Scientist: The target is Phage-Barnase-EndoU-ColicinE5/D-RelE like nuclease 2 domain-containing protein, from Candidatus Bathyarchaeota archaeon.

Target sequence: MEGCDEFTVSDNVVKHVFKRHRDWVNMIGLRSVEDVKTFMMDVLKRPDEVYRDNFNGNIRYFLRRISDDYWLCVITVGSEARTAYLINQKKYSRYRVARWL

Starting nanobody: QVQLVESGGGLVQAGGSLRLSCAASRRTGILLYMAWFRQAPGKEREFVAKIHVYSGSTTYGDSVKGRFTISRDNAEYLVYLQMDSLKPEDTAVYYCAASRTIVRGTSPDEFDYWGQGTQVTVSS

The predicted pose of the binder on its target:
Amino acid sequence: MEGCDEFTVSDNVVKHVFKRHRDWVNMIGLRSVEDVKTFMMDVLKRPDEVYRDNFNGNIRYFLRRISDDYWLCVITVGSEARTAYLINQKKYSRYRVARWL
Amino acid sequence: QVQLVESGGGLVQAGGSLRLSCAASRRTGILLYMAWFRQAPGKEREFVAKIHVYSGSTTYGDSVKGRFTISRDNAEYLVYLQMDSLKPEDTAVYYCAASRTIVRGTSPDEFDYWGQGTQVTVSS
Repeated sequence: MEGCDEFTVSDNVVKHVFKRHRDWVNMIGLRSVEDVKTFMMDVLKRPDEVYRDNFNGNIRYFLRRISDDYWLCVITVGSEARTAYLINQKKYSRYRVARWL
Repeated sequence: QVQLVESGGGLVQAGGSLRLSCAASRRTGILLYMAWFRQAPGKEREFVAKIHVYSGSTTYGDSVKGRFTISRDNAEYLVYLQMDSLKPEDTAVYYCAASRTIVRGTSPDEFDYWGQGTQVTVSS
């Protein structure tokens, strides 16, 4: 099954993440736009956990643990990635109760 | 599931060189660090070197600095340990290790996956 071909991570989104979300990009040690794209695609293909937004079912949250303290969260609308950012344990716990199905 | 297989061990005279290889056969595509450890009989497992998969940044144990070089071939899913100026004290089983998460230190506990090891013997 080729489920990994179902997602799109556009160059514009990757450039946005590379420019605006430097905290996790630097934390993981990613050096280029291509590295960011590859890592985001891998999170979408092999997530540790996946949740749907309780308000908008077209939104999904793909999580991968990257350290004891942090998860990387890639967000999609439909099959298209829109951004990626860090979630700490406190935000994870709150989203589990208040945002995710 | 990640599987690590070491090769390149053997017998070598003091002052000689040896190159170890570690192949990651089933990938997640998402290992962040790879490393070498070694264990001599009756001793605890000792950190040798680690490399960051994306940046190529390296860290070495004090006993091997300047003599050993860790490197990676991303296209082949291979990690290498070039060992030069070998001493009898380098005799050990050498293990490849890998982590899916950020590794800040040099403890074996920070690594998720381990190979079965390859013997290196350095004679006088």

Colleague: All structures and binding effects here are computed, not measured.

Scientist: Numbering each chain sequentially, the first variant changes the nanobody at Ser55Asp in CDR2 and Arg100Glu in CDR3. What happens?

Colleague: Ser55 rests against target Arg31. Arg100 forms a salt bridge with target Asp48 and a backbone hydrogen bond to target Arg64, lying against that residue despite their like charges. The pair is expected to hurt badly, with no reliable pose. Glutamate would turn attraction to Asp48 into repulsion, though Asp55 may contribute too.

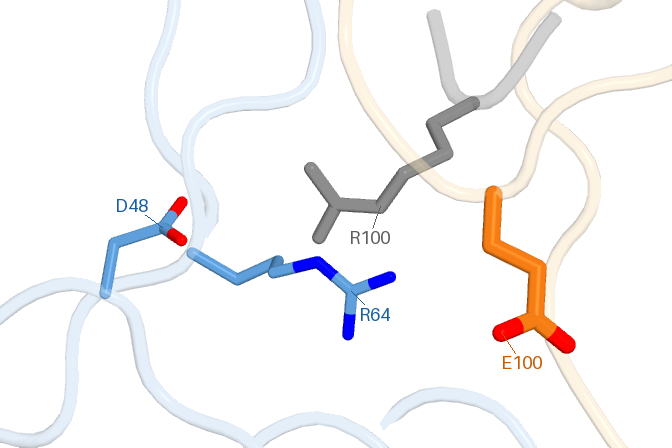
Arg100Glu beside target Asp48 and Arg64, with the old side chain gray, the new one orange and target residues blue. Here and below, any dashes link polar atoms that lie close in one sampled model; the discussion ignores those that don't recur across predictions.

Scientist: What about Tyr54His with Ile102Ala?

Colleague: Tyr54, in CDR2, lies against target Leu30, Asp35 and Phe39. Ile102, in CDR3, touches target Met27 and makes a backbone-to-backbone hydrogen bond with target Ile66. This variant scores far below the starting design, and its placement is uncertain. Both changes remove hydrophobic surface, so either could loosen the fit.

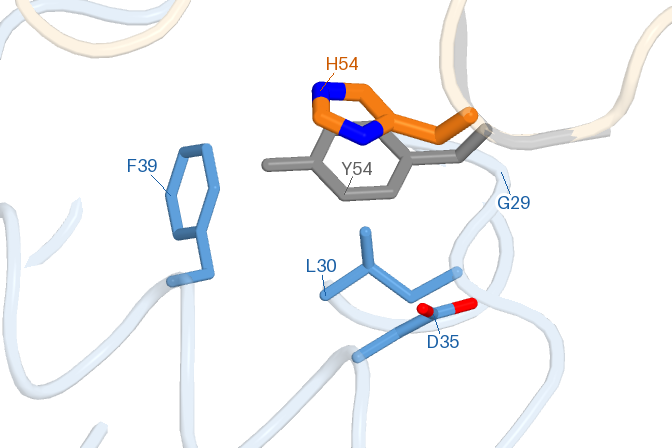
Tyr54His overlaid on the earlier pose, with target Gly29, Leu30, Asp35 and Phe39.

Scientist: And Leu32Ala alone?

Colleague: Leu32, in CDR1, packs against target Ile28 and Phe39. The change is predicted to be strongly deleterious, leaving no dependable binding geometry. Alanine's methyl group probably cannot fill the space leucine occupies against those two nonpolar side chains.

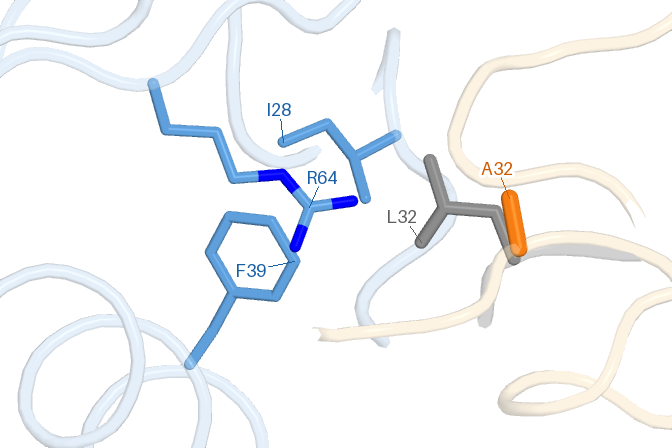
Leu32Ala overlaid on the earlier pose, with target Ile28, Phe39 and Arg64.

Scientist: How does Ile30Asn with Tyr54Leu fare?

Colleague: Ile30, in CDR1, contacts target Phe39 and Asp42 and has a backbone hydrogen bond to target Arg64. Tyr54 covers target Leu30, Asp35 and Phe39. Together the changes are expected to hurt greatly, and no convincing complex emerges. Asparagine brings a polar group near Phe39, while leucine lacks tyrosine's ring and hydroxyl. Their effects cannot be separated.

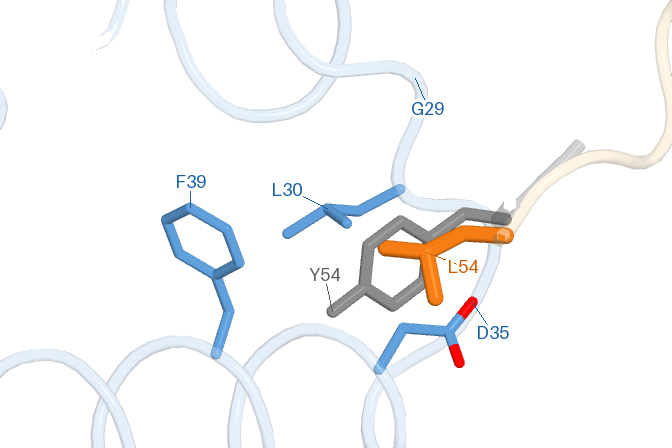
Tyr54Leu overlaid on the earlier pose, with target Gly29, Leu30, Asp35 and Phe39.

Scientist: What does Leu32Val do?

Colleague: It again replaces the leucine against target Ile28 and Phe39. Valine scores far below the starting design, without a trustworthy pose. It is hydrophobic, but shorter than leucine and branched nearer the backbone. Taken with the alanine result, that suggests this position needs reach as well as nonpolar character.

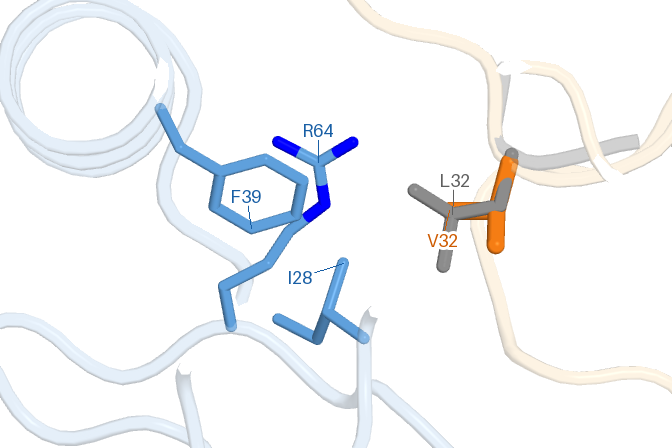
Leu32Val with target Ile28, Phe39 and Arg64.

Scientist: Next is Arg100Trp. What is the prediction?

Colleague: Arg100 pairs with target Asp48 while sitting close to the positively charged target Arg64. Tryptophan is predicted to be highly deleterious, and the nanobody has no settled placement. It removes the like-charge pairing but also the salt bridge, which may matter more. Its rigid rings could also be hard to accommodate.

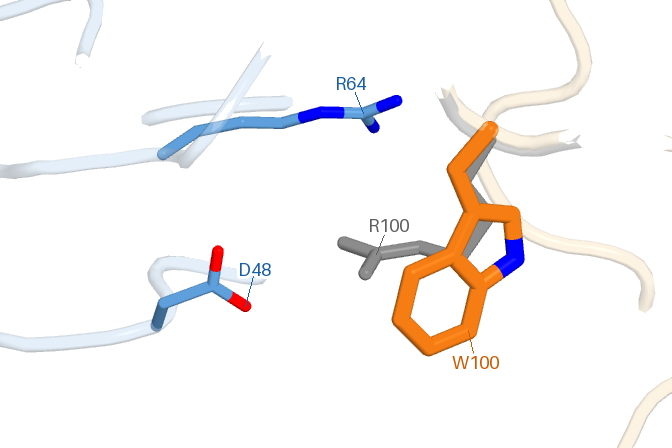
Arg100Trp overlaid on the earlier pose, with target Asp48 and Arg64.

Scientist: What about Thr28Ala with His52Asn?

Colleague: Thr28, in CDR1, only grazes target Arg46. His52, in CDR2, hydrogen-bonds to the backbone of target Ile28 and rests on target Gly29. The pair is expected to help, so both changes carry forward in the current lead.

Ala28 makes no lasting contact. Asn52 keeps the bond to Ile28 without the Gly29 packing, and nanobody Ser55 gains a hydrogen bond to the Gly29 backbone. The smaller asparagine may let CDR2 settle against this stretch of the target, although neither change is tested alone.

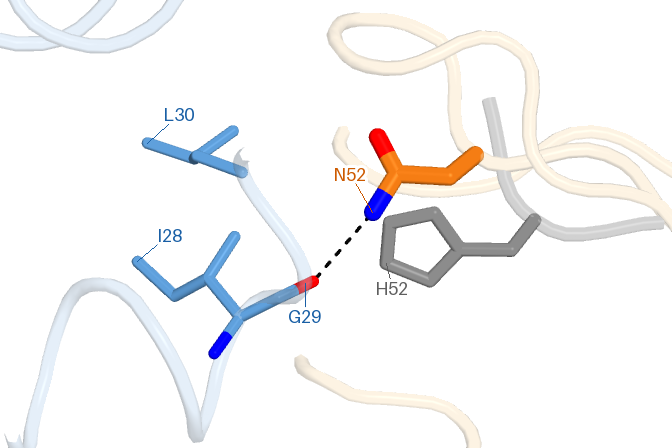
His52Asn with target Ile28, Gly29 and Leu30.

Scientist: On that design, how do Leu32Ala and Ser57Tyr do?

Colleague: Leu32 now leans on target Phe39, and Ser57, in CDR2, brushes target Arg31. The variant scores far below the current lead and cannot be placed with confidence. Leu32Ala is already predicted to be damaging alone, so lost packing could account for this. We learn little about Tyr57, except that it offers no rescue.

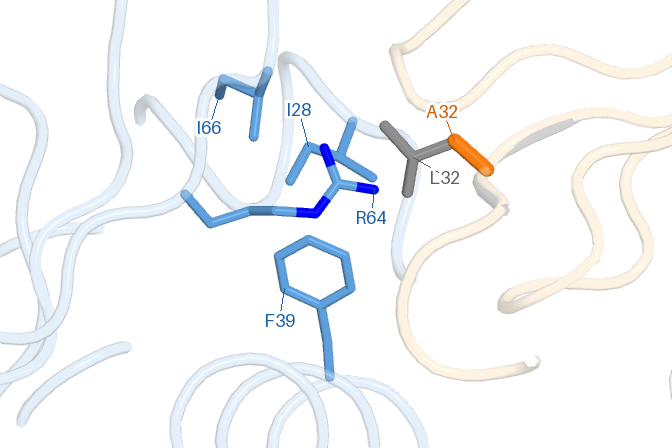
Leu32Ala overlaid on the earlier pose, with target Ile28, Phe39, Arg64 and Ile66.

Scientist: And Ile30Glu with Asn52Val?

Colleague: Ile30 touches target Asp42 and Arg64, with a backbone hydrogen bond to the latter. Asn52 bonds to the backbone of target Ile28. A large deleterious effect is predicted, with no clear pose. Glutamate would put negative charge near Asp42, and valine's side chain cannot form hydrogen bonds. Either could be responsible.

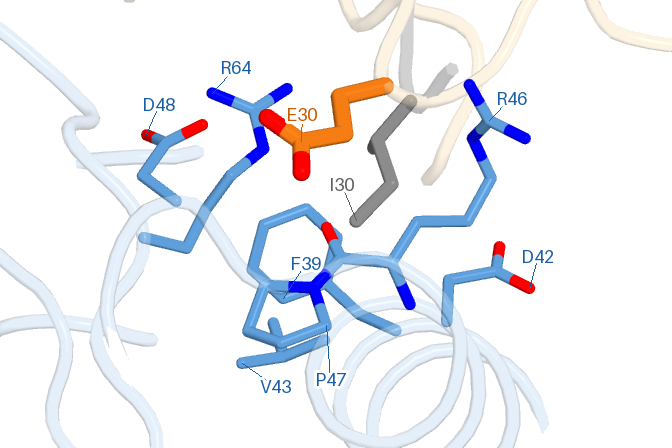
Ile30Glu overlaid on the earlier pose, with target Phe39, Asp42, Val43, Arg46, Pro47, Asp48 and Arg64.

Scientist: What happens with Ser55Phe?

Colleague: Ser55 hydrogen-bonds to the backbone of target Gly29. This single change is expected to hurt severely and gives no reliable complex. Phenylalanine has no hydroxyl to make that bond, and its ring probably crowds a place where the nanobody approaches the target's main chain.

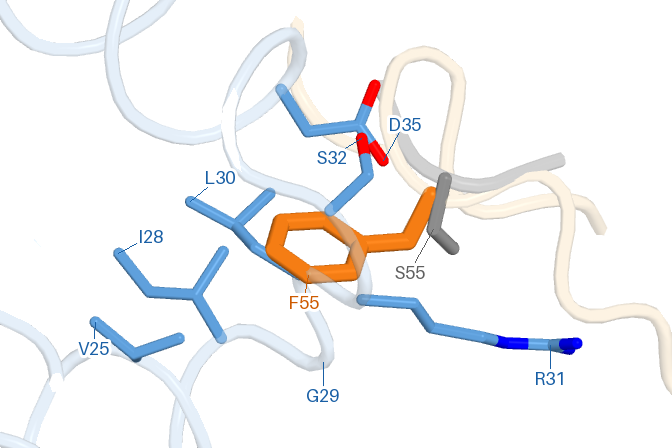
Ser55Phe overlaid on the earlier pose, with target Val25, Ile28, Gly29, Leu30, Arg31, Ser32 and Asp35.

Scientist: How about Leu31Gln?

Colleague: Leu31, in CDR1, makes only glancing contact with target Arg64. The change is predicted to be neutral, and the current lead keeps leucine.

Gln31 has no steady partner, but contacts shift elsewhere. Nanobody Ile30 picks up target Thr38. Nanobody Tyr54 gains target Ile28 and Asp35 while losing Thr38 and a hydrogen bond to target Asp42, and the Ser55 bond to target Gly29 disappears. These shifts may offset one another, with position 31 itself too peripheral to matter much.

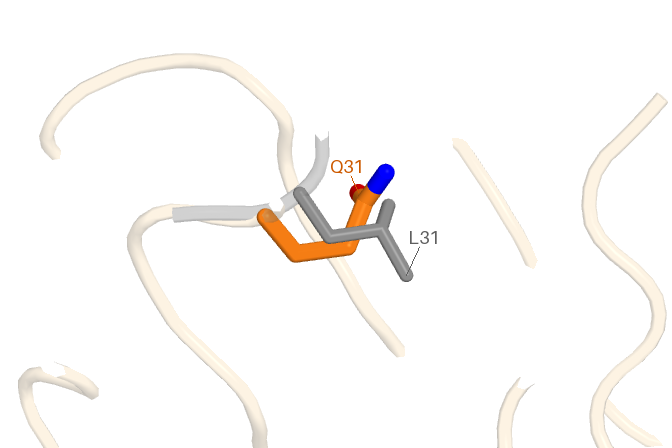
Leu31Gln, with no target residue close enough to be drawn.

Scientist: What is the effect of Ile102Val?

Colleague: Ile102 now packs against target Met27, Ile28 and Ile66, and shares a backbone hydrogen bond with Ile66. Valine scores above the current lead and is carried forward.

Val102 retains Met27, Ile28 and the backbone bond. It gives up packing on Ile66, and nanobody Leu32 loses target Phe39, so the contacts do not explain the gain. Perhaps valine fits more comfortably while preserving the branched shape that suits an extended backbone.

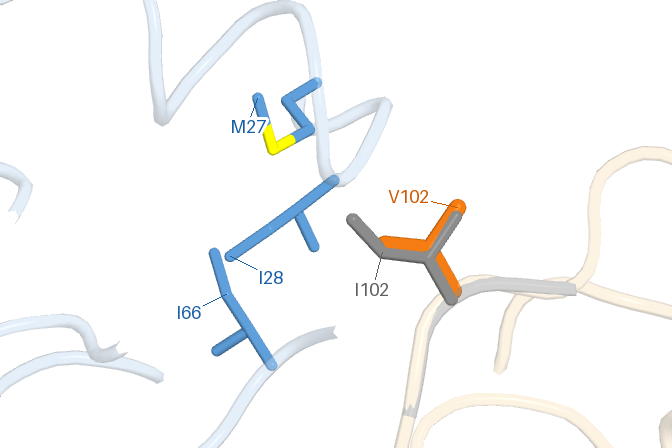
Ile102Val with target Met27, Ile28 and Ile66.

Scientist: Then Ile30Leu with Leu32Arg?

Colleague: In the current lead, Ile30 rests on target Arg46 and keeps its backbone bond to target Arg64, while Leu32 contacts target Ile28. The combination is expected to hurt substantially, leaving the pose unresolved. Arginine would bring charge onto a hydrophobic patch, a plausible cause given the sensitivity of position 32. Leucine's different branching at position 30 could also contribute.

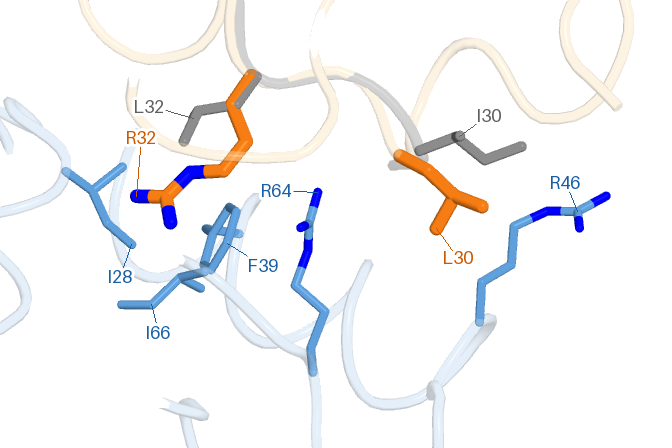
Leu32Arg and Ile30Leu overlaid on the earlier pose, with target Ile28, Phe39, Arg46, Arg64 and Ile66.

Scientist: What about Ser55Trp with Val102Trp?

Colleague: Ser55 bonds to the backbone of target Gly29 and touches target Arg31. Val102 sits against target Met27 and Ile28, with its backbone paired to target Ile66. This variant falls far below the current lead in the predictions, with no credible placement. Both sites may be too tight for tryptophan, although the Ser55Phe result suggests position 55 alone could explain it.

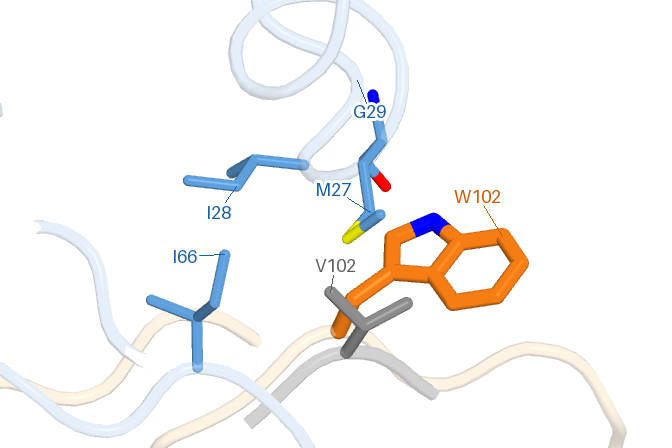
Val102Trp overlaid on the earlier pose, with target Met27, Ile28, Gly29 and Ile66.

Scientist: How do Ala28Arg and Ile30Val fare?

Colleague: Ala28 has no consistent target contact. Ile30 lies against target Arg46 and makes the backbone bond to target Arg64. The pair is predicted to be beneficial, and both changes join the current lead.

Arg28 only skims target Asp42 and Arg46. Val30 keeps the backbone bond but no longer packs on Arg46. Arginine might be weakly attracted to Asp42, or valine might ease crowding, but the contacts offer no clear explanation and neither change can take sole credit.

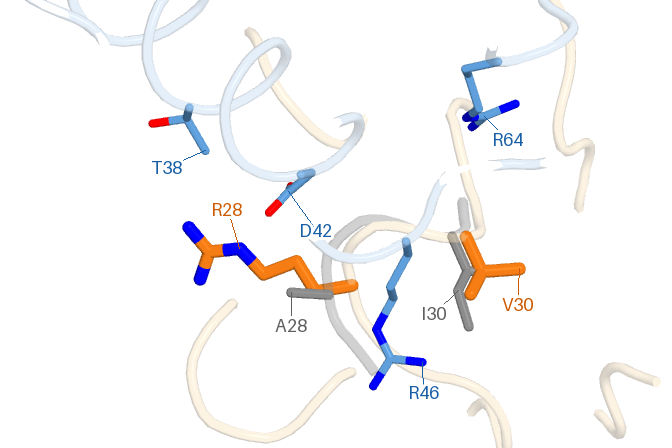
Ile30Val and Ala28Arg with target Thr38, Asp42, Arg46 and Arg64.

Scientist: And Arg100Trp in this background?

Colleague: Arg100 still has its salt bridge to target Asp48 and its backbone bond to the nearby target Arg64. Tryptophan again is expected to hurt badly, with no dependable pose. The same result in two backgrounds supports a need for arginine's charge, its flexible shape or both.

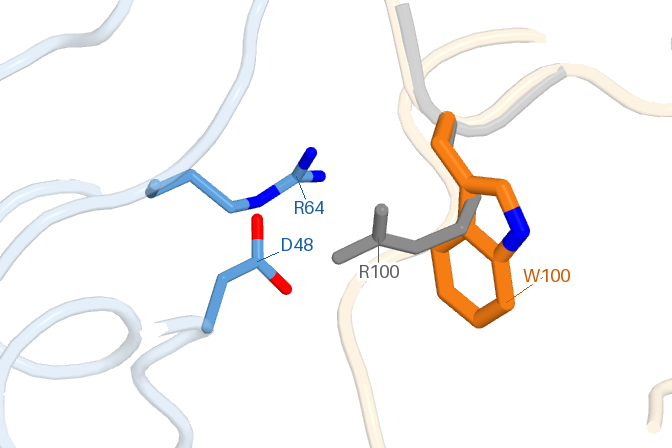
Arg100Trp overlaid on the earlier pose, with target Asp48 and Arg64.

Scientist: Which design comes out best overall?

Colleague: The one that differs from the start by Thr28Arg, Ile30Val, His52Asn and Ile102Val. It scores far above the starting nanobody, although its predicted interface is only moderately confident.

Final nanobody: QVQLVESGGGLVQAGGSLRLSCAASRRRGVLLYMAWFRQAPGKEREFVAKINVYSGSTTYGDSVKGRFTISRDNAEYLVYLQMDSLKPEDTAVYYCAASRTVVRGTSPDEFDYWGQGTQVTVSS

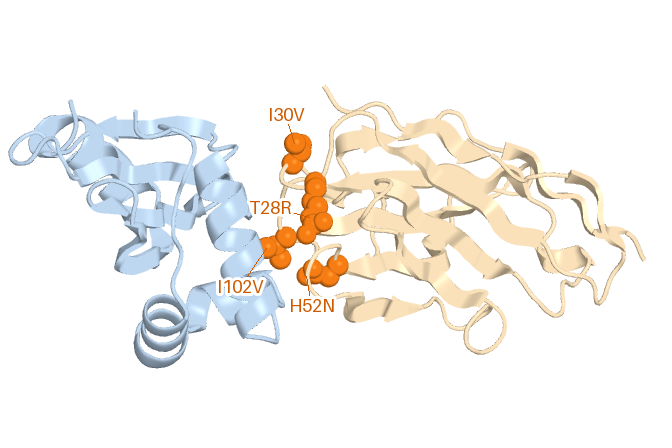
The whole final complex, with the target pale blue, the nanobody pale orange and side chains that differ from the start as orange spheres.

Scientist: So what does this target want from a binder?

Colleague: The predictions favor hydrophobic side chains of the right size, held among backbone hydrogen bonds. In CDR1, that means leucine at 32 against target Ile28, with valine at 30 making a backbone bond to target Arg64. Positions 28 and 31 seem more tolerant.

In CDR2, they favor small polar residues, Asn52 and Ser55, bonding to the backbone of target Ile28 and Gly29. Tyr54 spans target Leu30, Thr38, Phe39 and Asp42 and hydrogen-bonds to Asp42, while Ser57 bonds to target Arg31. In CDR3, they favor Arg100 opposite target Asp48, Thr101 against target Ile66 and Ser67, and a compact valine at 102 on target Met27 and Ile28, its backbone paired with Ile66.

The clearest things to avoid are shortening Leu32, putting a bulky ring at 55 and exchanging Arg100 for tryptophan. Charge at 32, acids at 30 or 100, replacing Tyr54, and alanine or tryptophan at 102 also look unfavorable, but that evidence comes only from paired changes.